# Designing an antibody against an Acholeplasmataceae spore coat protein

The target is a spore coat protein from an Acholeplasmataceae bacterium, possibly a single domain of it: MNDKELMNDLLATVKFNCDLFLNGTIESSTPDVREAFNASLFESLRIQDEIAKKLSERGWYQINLVEPAKVQQTEKKFANQSFS

The starting antibody Fv, numbered sequentially along each chain: VH: EVQLQQSGPELVKPGASVKISCKASGYTFTDYAMNWVKQSPEKSLEWIGEMFPDIRKATYNQNFKAKATLTVDQSSSTAYMQLKSLTSEDSAVYYCARMELVINDRLFLLLSVWGTGTTVTVSS VL: DIQMTQSPASLSASVGATVTITCRTSENIGKSLAWYQQRQGKSPQLLVYAASKLADGVPSRFSGSGSGTQYSLKINSLQSEDVARYYCQHDDSLPFTFGGGTQLEIK

The predicted pose of the binder on its target:
């Protein structure tokens, strides 16, 4: 596994863990359990930020961004939807 | 058995260009970034840039953007650095070095294997 | 750019002594620090990474420590083969930068 693949795999794992820990925080009513999930969430966000910085410094974008032209095209499609 | 074999010494005139090679063996060339480092008596060690052979993308130290061009030939597992518009300040030993990514409580990037070095001497 | 201030510039000690080389950084690098050994006429070789982790094959008489902006390389029971120039380098952000080096000699 090359360095780019490894960074992307780690970023995907960390994003998944962010979702998991956020849900755990929201669903917990016990203060100690909620705090444990919240601490894990912030650690995962810290790691995500580090990976994103290293990708950005190199001009690597691990990106699922939709191109602006594709966004505009999609907006036009829904705006033109009619009941004619 | 990882080895980075660099091309031999270069004696060149001011204003000329030189292209240094770094042939990798003992590992999958496209799995690791290749870095280049300048060693001179005046400035010690300076990082020039890194090249990712799988995507042919280089990132440069701003001080070297106008001086160095990094390329690769994937089929021969060889990295290259071209230095242009040479002056006496470019006289140095140049190393290629393989970057390794280590994951712990954060990401660490280390130059785990260094090439044999290429001496460039710029003389009038 | 992160400035790496390495001290001392040169060091002389007897075989069997303990020596310490320091590296101060202009900003917190979060233990993203490596140490290299370069014997005369040779390429640099990785000794320590992540501030304190020994590279494979490095004798246990070498140790690294530090955090934040202060880091050290310690050599216990100095051997004649340890005559070399030592460099610190950070990998916290681009560009990577190196300390000015420390020349170690046996007296």
């Amino acid at each position: 596994m090359n360095d780019k693949e490894l960074m992307n795999d780690l970023l995907a794992t960390v994003k998944f863990n962010c979702d998991l820990f956020l849900n755990g925080t929201i669903e917990s009513s016990t203060p100690d359990v909620r705090e444990a999930f919240n601490a894990s969430l912030f650690e995962s966000l810290r790691i995500q930020d580090e990976i994103a910085k290293k990708l950005s410094e190199r001009g690597w974008y691990q990106i699922n961004l939709v191109e602006p032209a594709k966004v505009q095209q999609t907006e036009k499609k829904f705006a033109n939807q009619s009941f004619s | 058995e990882v080895q980075l074999q660099q091309s031999g010494p270069e004696l060149v005139k001011p204003g000329a260009s030189v292209k240094i090679s770094c042939k990798a063996s003992g590992y999958t060339f496209t799995d690791y970034a290749m870095n280049w480092v300048k060693q001179s008596p005046e400035k010690s060690l300076e990082w020039i840039g890194e090249m990712f052979p799988d995507i042919r993308k280089a990132t440069y130290n701003q001080n070297f953007k106008a001086k160095a061009t990094l390329t690769v030939d994937q089929s021969s597992s060889t990295a290259y650095m071209q230095l242009k518009s040479l002056t006496s300040e470019d006289s140095a030993v140049y190393y290629c070095a393989r970057m390794e990514l280590v994951i712990n409580d954060r990401l660490f990037l280390l130059l785990s294997v260094w090439g044999t070095g290429t001496t460039v001497t710029v003389s009038s | 750019d992160i400035q790496m201030t390495q001290s001392p510039a040169s060091l002389s000690a007897s075989v069997g002594a303990t020596v310490t080389i320091t590296c101060r950084t202009s900003e917190n690098i979060g233990k993203s620090l490596a140490w290299y050994q370069q014997r005369q006429g040779k390429s640099p070789q990785l000794l320590v990474y992540a501030a304190s982790k020994l590279a494979d094959g490095v004798p246990s008489r070498f140790s690294g420590s530090g955090s934040g902006t202060q880091y050290s390389l310690k050599i216990n029971s100095l051997q004649s083969e340890d005559v070399a120039r030592y460099y610190c380098q950070h990998d916290d952000s681009l560009p990577f930068t190196f300390g000015g080096g420390t020349q170690l000699e046996i007296k």

All structures here are computed, so read every effect on binding as a prediction rather than a measurement.

## The heavy-chain and light-chain loops

The first design combines heavy-chain E50→I + F52→L in CDR-H2 with light-chain D92→Y + L94→Y in CDR-L3. Our calculations indicate that these edits disfavor complex formation relative to the parent, the best design so far, which here is the starting antibody. The set removes acidic groups and redistributes aromatic ones, but neither antibody has a reliable pose on the target, so no contact can explain the loss.

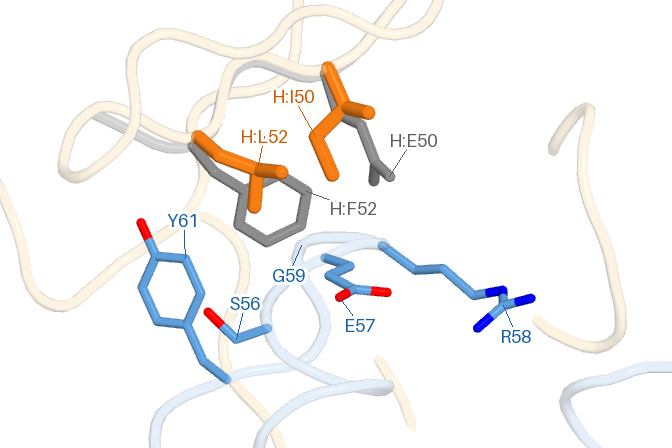
Heavy-chain E50→I + F52→L overlaid near target E57, R58 and Y61, with old side chains in gray, new ones in orange and target residues in blue. Each close-up shows one of several predicted models, with close polar atoms joined by dashes; only those that persist from model to model count as bonds in the text.

What heavy-chain L107→N produces, in CDR-H3, is weaker predicted binding. A hydrophobic side chain becomes a smaller, polar amide. The placement is uncertain both before and after, so we cannot say what either residue touches.

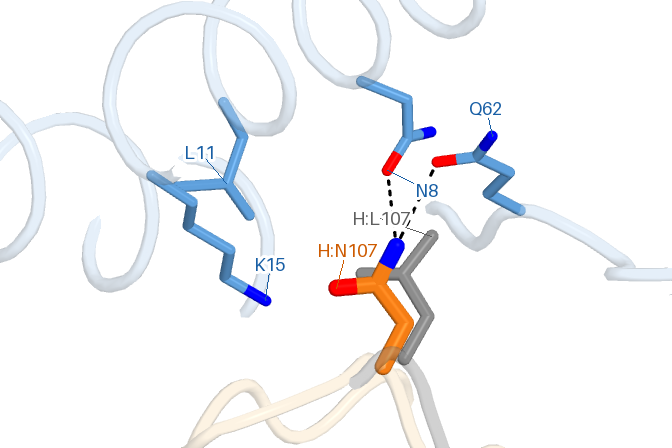
Heavy-chain L107→N overlaid near target N8, L11, K15 and Q62.

Predicted binding after heavy-chain T30→V + D31→N + L101→I, together with light-chain L94→Y: reduced. These edits span CDR-H1, CDR-H3 and CDR-L3, and again no dependable pose emerges. None of them can be blamed individually, and the starting antibody remains the parent.

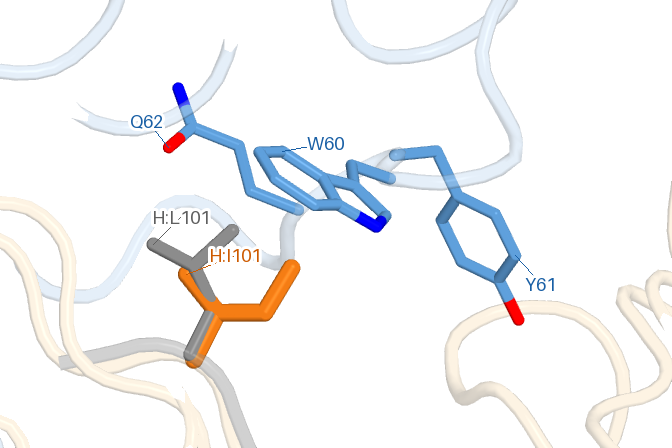
Heavy-chain L101→I overlaid near target W60, Y61 and Q62.

## CDR-H1 and the tip of CDR-H3

As a result of heavy-chain D31→N on its own, predicted affinity increases. The antibody now has a credible pose, in which heavy-chain N31 rests against target N2 and forms a backbone-to-backbone hydrogen bond with target D3.

Removing a negative charge near an aspartate could help, but a backbone bond needs no particular side chain, so that explanation is tentative. The same edit was part of the previous, weaker design, a reminder that a group's result says little about each member. This design becomes the parent.

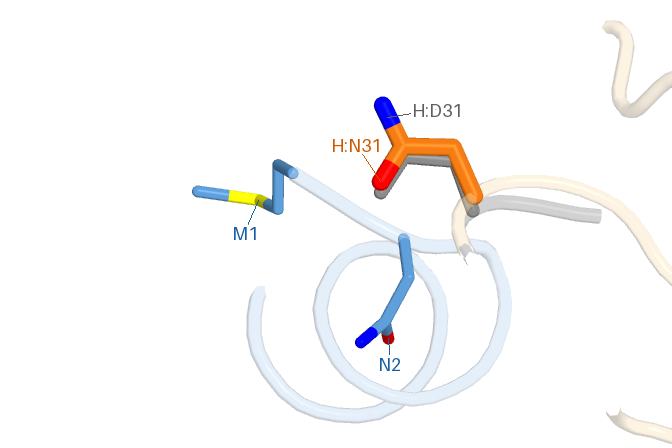
Heavy-chain D31→N beside target M1 and N2.

The predicted affinity conferred by heavy-chain Y32→H + I103→L exceeds that of the parent. In CDR-H1, the histidine only grazes target D3, as the tyrosine did. In CDR-H3, the leucine lies against target L10, as the isoleucine did.

The new contact appears elsewhere, with heavy-chain R106 settling against target E50. A small adjustment of the loop may be responsible, though we cannot tell which edit causes it. Both are carried forward.

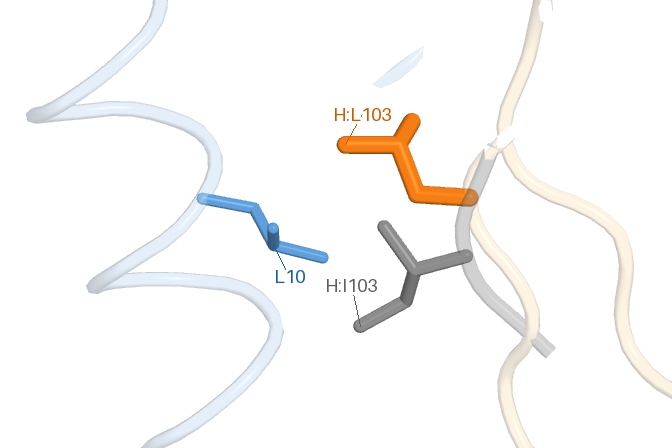
Heavy-chain I103→L beside target L10.

Binding under heavy-chain N104→D is predicted to be essentially preserved. Neither the amide nor the acid makes a lasting contact with the target, which probably explains why adding a charge at this point in CDR-H3 matters so little. The parent keeps its asparagine.

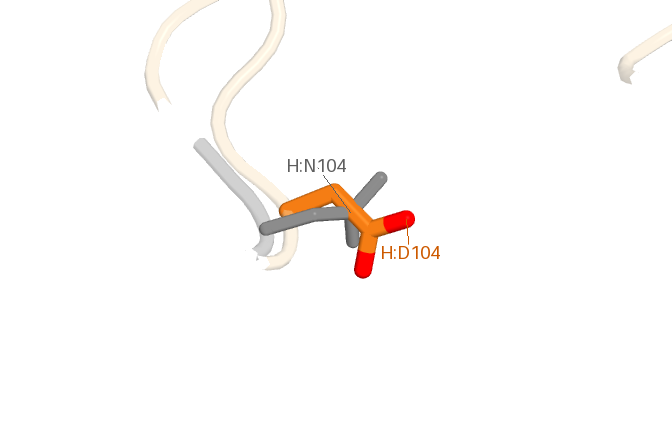
Heavy-chain N104→D, with no target residue close enough to be drawn.

Our calculations indicate that heavy-chain L103→Y favors complex formation. The partner is still target L10, a hydrophobic side chain on a helix. An aromatic ring offers a broader face than leucine and may cover that patch better, although no new contact confirms this. The tyrosine joins the parent.

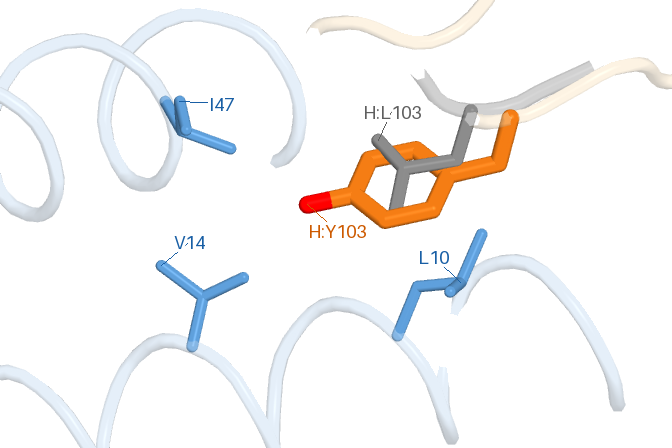
Heavy-chain L103→Y with target L10, V14 and I47.

## Around target D3 and the neighboring helices

What heavy-chain L101→P produces is about the same predicted binding as the parent's. The leucine sits against target D3, L6 and M7, while the more compact proline keeps D3 and L6 and lets go of M7.

Other residues make up ground: heavy-chain L107 picks up target M7, and heavy-chain H32 now presses against target D3 and hydrogen-bonds to it. The losses and gains plausibly cancel, and the edit is not adopted here.

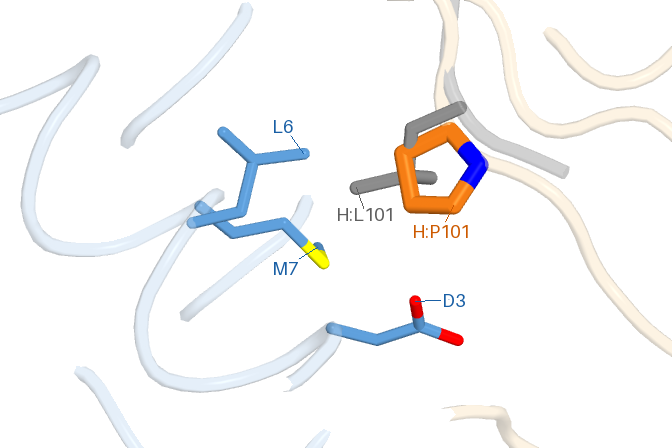
Heavy-chain L101→P with target D3, L6 and M7.

Predicted binding after heavy-chain N31→G + L107→Q: sharply reduced. In the parent, heavy-chain N31 holds target N2 and D3, while heavy-chain L107 lies against target L10 and K54. With both replaced, the antibody no longer has a trustworthy pose.

Glycine removes a side chain and loosens the backbone, and glutamine puts a polar group where leucine offered a hydrophobic surface. Either could do damage, and this design cannot separate them. The parent stands.

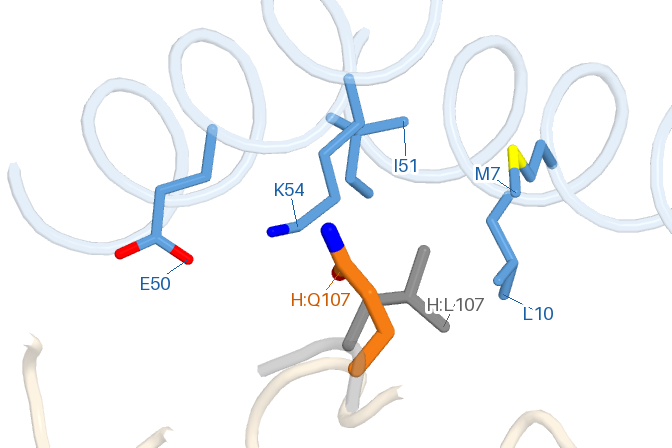
Heavy-chain L107→Q overlaid near target M7, L10, E50, I51 and K54.

## The patch around target K54, R58 and W60

As a result of heavy-chain A33→E + L101→P, predicted affinity increases. The alanine in CDR-H1 offered only a backbone hydrogen bond to target D3. Glutamate keeps that bond, forms a salt bridge with target R58 and leans on target W60. The proline behaves as before, giving up target M7 while heavy-chain H32 engages target D3.

CDR-H2 adjusts too. Heavy-chain F52 moves from target D3 and R58 toward N2, and heavy-chain D54 loses its hydrogen bond to target N2. Since the proline alone was neutral on this same parent, the gain points to the glutamate, at least in the proline's company. A long acidic side chain is a natural match for the arginine. Both edits are kept.

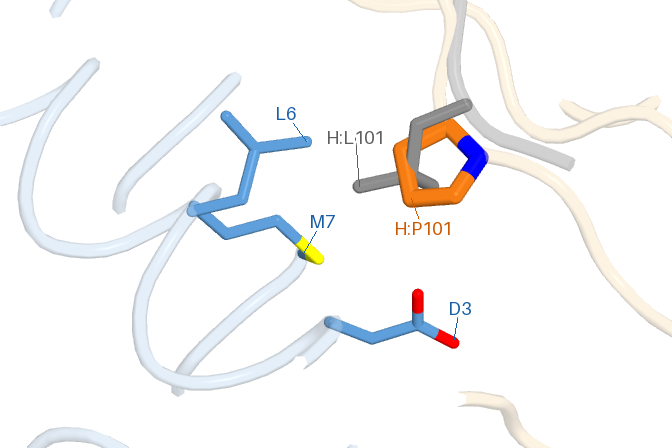
Heavy-chain L101→P, one of this design's edits, with target D3, L6 and M7.

The predicted affinity conferred by heavy-chain E33→H + L107→F trails the parent's by a wide margin. Histidine keeps the backbone bond to target D3 and the contact with target W60, and engages D3 further, but the salt bridge to target R58 is gone. Phenylalanine retains target M7 and I51 and spreads onto L10 and K54, yet loses the leucine's backbone hydrogen bond to K54.

Elsewhere, heavy-chain L109 meets target K54, and light-chain D92 gains a salt bridge and a backbone hydrogen bond with target K53. These additions apparently cannot repay what is lost, though either edit could be the main cause. Neither is kept.

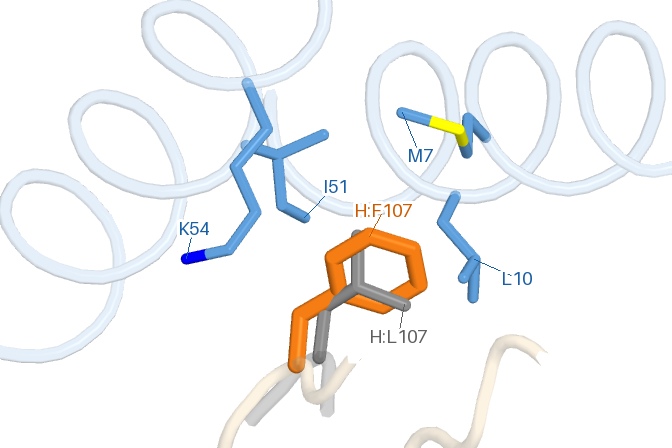
Heavy-chain L107→F with target M7, L10, I51 and K54.

Binding under heavy-chain E50→A + L107→H, with light-chain D91→R + L94→A, is predicted to be severely impaired. No reliable pose survives, so the parent's contacts are our only guide. There, heavy-chain E50 forms a salt bridge with target R58, and heavy-chain L107 touches target M7 and I51 and bonds to K54 through the backbone. Light-chain L94 lies against target E57 and R58, with a backbone hydrogen bond to E57.

The alanines strip away side chains that surround target R58. Meanwhile, light-chain D91, which only brushes target K54, turns positive near that lysine. Any of these changes could contribute, and the parent is unchanged.

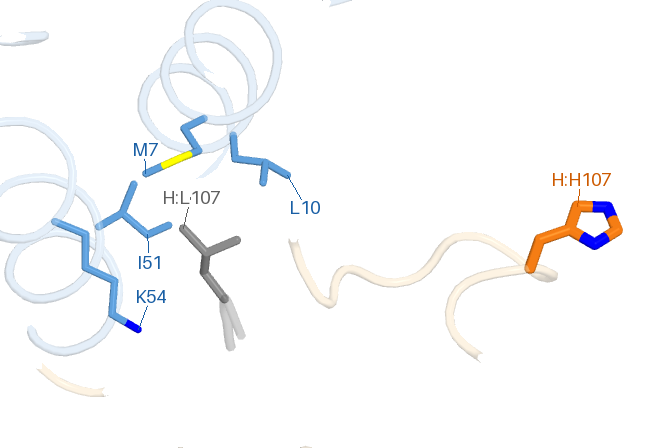
Heavy-chain L107→H overlaid near target M7, L10, I51 and K54.

## The rim of the interface

Our calculations indicate that heavy-chain D54→S + I55→T + R56→G, with light-chain D92→S, favor complex formation. All of these positions are peripheral. Heavy-chain residue 54 skims target N2 before and after, residue 55 loses a faint touch on target W60, and residue 56 has no steady partner in either form. Light-chain residue 92 stays in marginal contact with target K54.

The visible gain is indirect, as heavy-chain L107 now also packs against target K54. Smaller, uncharged side chains at the rim may let the center seat better, but the contacts do not single out an edit. The whole set enters the parent.

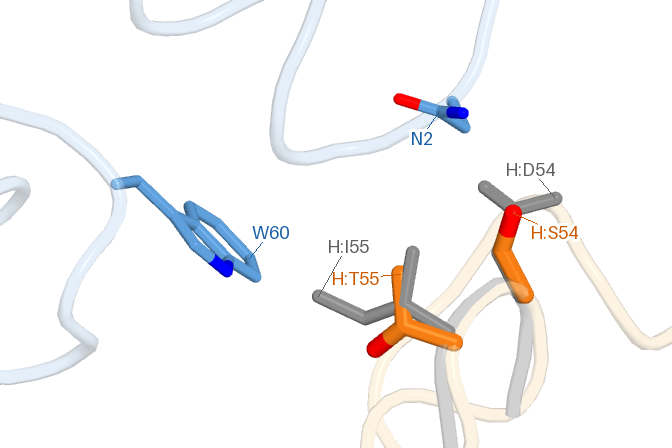
Heavy-chain D54→S + I55→T near target N2 and W60.

What heavy-chain N31→D produces is essentially unaltered predicted binding. The restored aspartate touches target N2 and makes the same backbone bond to target D3 as the asparagine does.

This qualifies the earlier result at this position. Asparagine helped in the starting antibody, but the present interface accepts either residue, so simple charge repulsion cannot be a general explanation. The parent keeps asparagine.

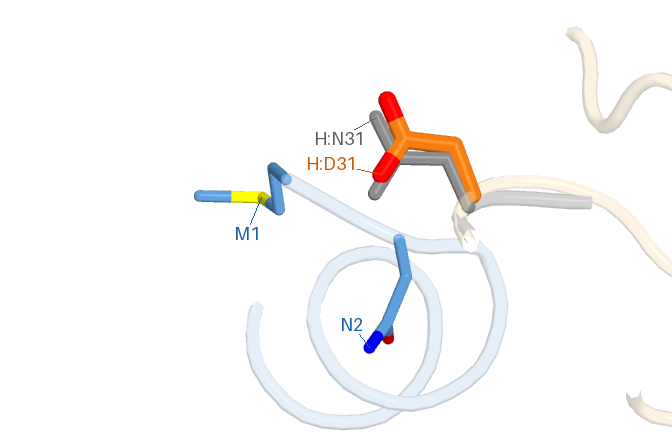
Heavy-chain N31→D beside target M1 and N2.

## The base of CDR-H3 and its CDR-H2 neighbor

Predicted binding after heavy-chain P101→W: greatly reduced. The proline fits against target D3 and L6. Tryptophan leaves L6 and stretches across target D3, M7, K54, L55, R58 and W60, while heavy-chain Y103 gains target I47.

That wider reach comes at a cost in CDR-H1. Heavy-chain H32 stops packing on target D3. Heavy-chain E33 loses both its backbone bond to D3 and its salt bridge to target R58, and its negative charge ends up close to that of D3. The likely reading is that a site able to hold leucine or proline cannot take tryptophan without displacing its neighbors. Proline stays.

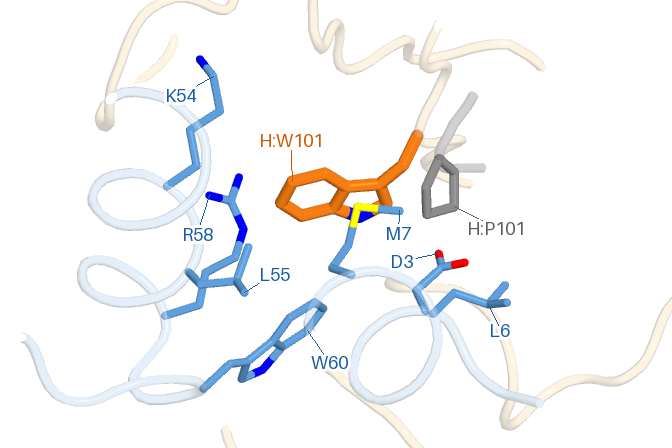
Heavy-chain P101→W with target D3, L6, M7, K54, L55, R58 and W60.

As a result of heavy-chain L107→V, predicted affinity decreases. Leucine spans target M7, I51 and K54 and makes a backbone hydrogen bond to K54, whereas valine retains only I51. Valine is still hydrophobic, but it is shorter and branches closer to the backbone, so reach and shape seem to matter here as well. Leucine stays.

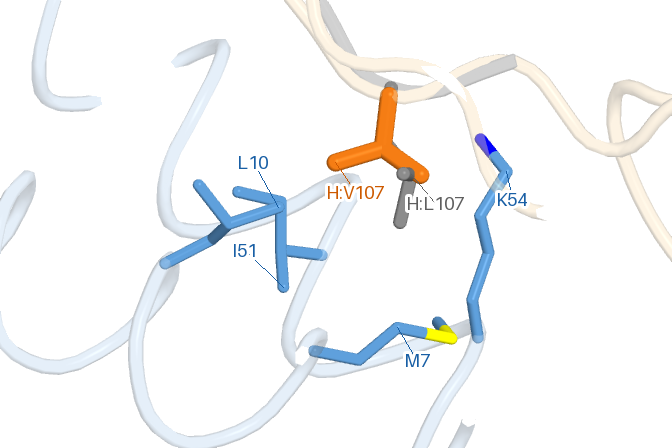
Heavy-chain L107→V with target M7, L10, I51 and K54.

The predicted affinity conferred by heavy-chain S54→L roughly equals that of the parent. Both side chains make only glancing contact with target N2, so the extra hydrophobic bulk probably finds nothing to bury against. The serine is retained.

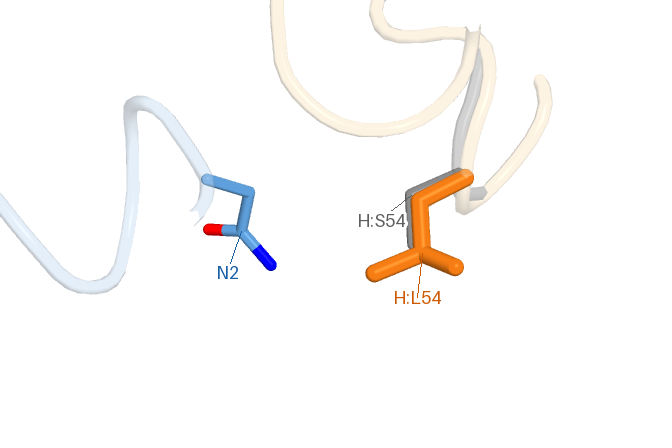
Heavy-chain S54→L beside target N2.

## What this target wants

The best design is the one that introduced the rim edits. Relative to the start, it carries heavy-chain D31→N + Y32→H + A33→E + D54→S + I55→T + R56→G + L101→P + I103→Y and light-chain D92→S. It is predicted to bind far better than the starting antibody, with a confidently modeled interface.

Its sequence is: VH: EVQLQQSGPELVKPGASVKISCKASGYTFTNHEMNWVKQSPEKSLEWIGEMFPSTGKATYNQNFKAKATLTVDQSSSTAYMQLKSLTSEDSAVYYCARMEPVYNDRLFLLLSVWGTGTTVTVSS VL: DIQMTQSPASLSASVGATVTITCRTSENIGKSLAWYQQRQGKSPQLLVYAASKLADGVPSRFSGSGSGTQYSLKINSLQSEDVARYYCQHDSSLPFTFGGGTQLEIK

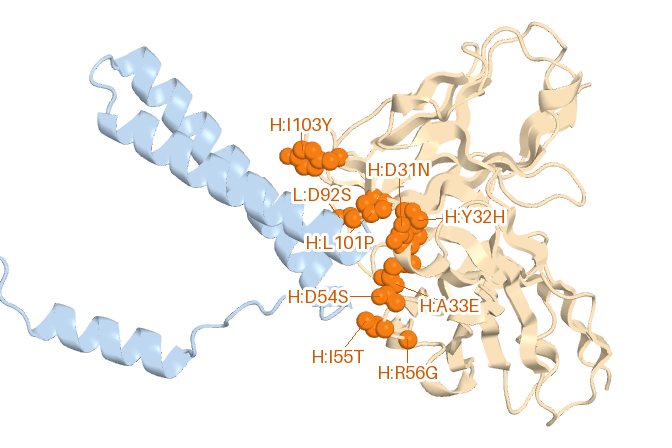
The final complex, with the target in pale blue, the antibody in pale orange and side chains that differ from the start as orange spheres.

At the target's N-terminus, the predictions favor a CDR-H1 that holds target D3 through the backbone of heavy-chain residues 31 and 33, supported by heavy-chain H32 and M99. Position 31 accepts asparagine or aspartate in this setting. Heavy-chain F52 lies alongside, against target N2, K4 and W60.

Around target R58, they favor acidic partners, with heavy-chain E33 and E50 both forming salt bridges. Heavy-chain K57 bonds to the arginine's backbone, and light-chain L94 covers target E57 and R58. Farther along, heavy-chain R106 pairs with target E43 and E50, although that position was never varied.

On the helices, the predictions favor well-fitted hydrophobic side chains from the heavy chain: proline or leucine at 101 against target L6, tyrosine at 103 against target L10, and leucine at 107 across target M7, I51 and K54, with heavy-chain L109 beside it. Small, uncharged rim residues are favored as a group, while heavy-chain positions 54 and 104 tolerate the single changes tried.

The predictions argue against tryptophan at heavy-chain 101 and against shorter or polar replacements for heavy-chain L107. Every design that replaced either glutamate facing target R58 also fared worse, though always alongside other edits. Extra contacts are unlikely to pay when they disturb the hold on target D3 and R58.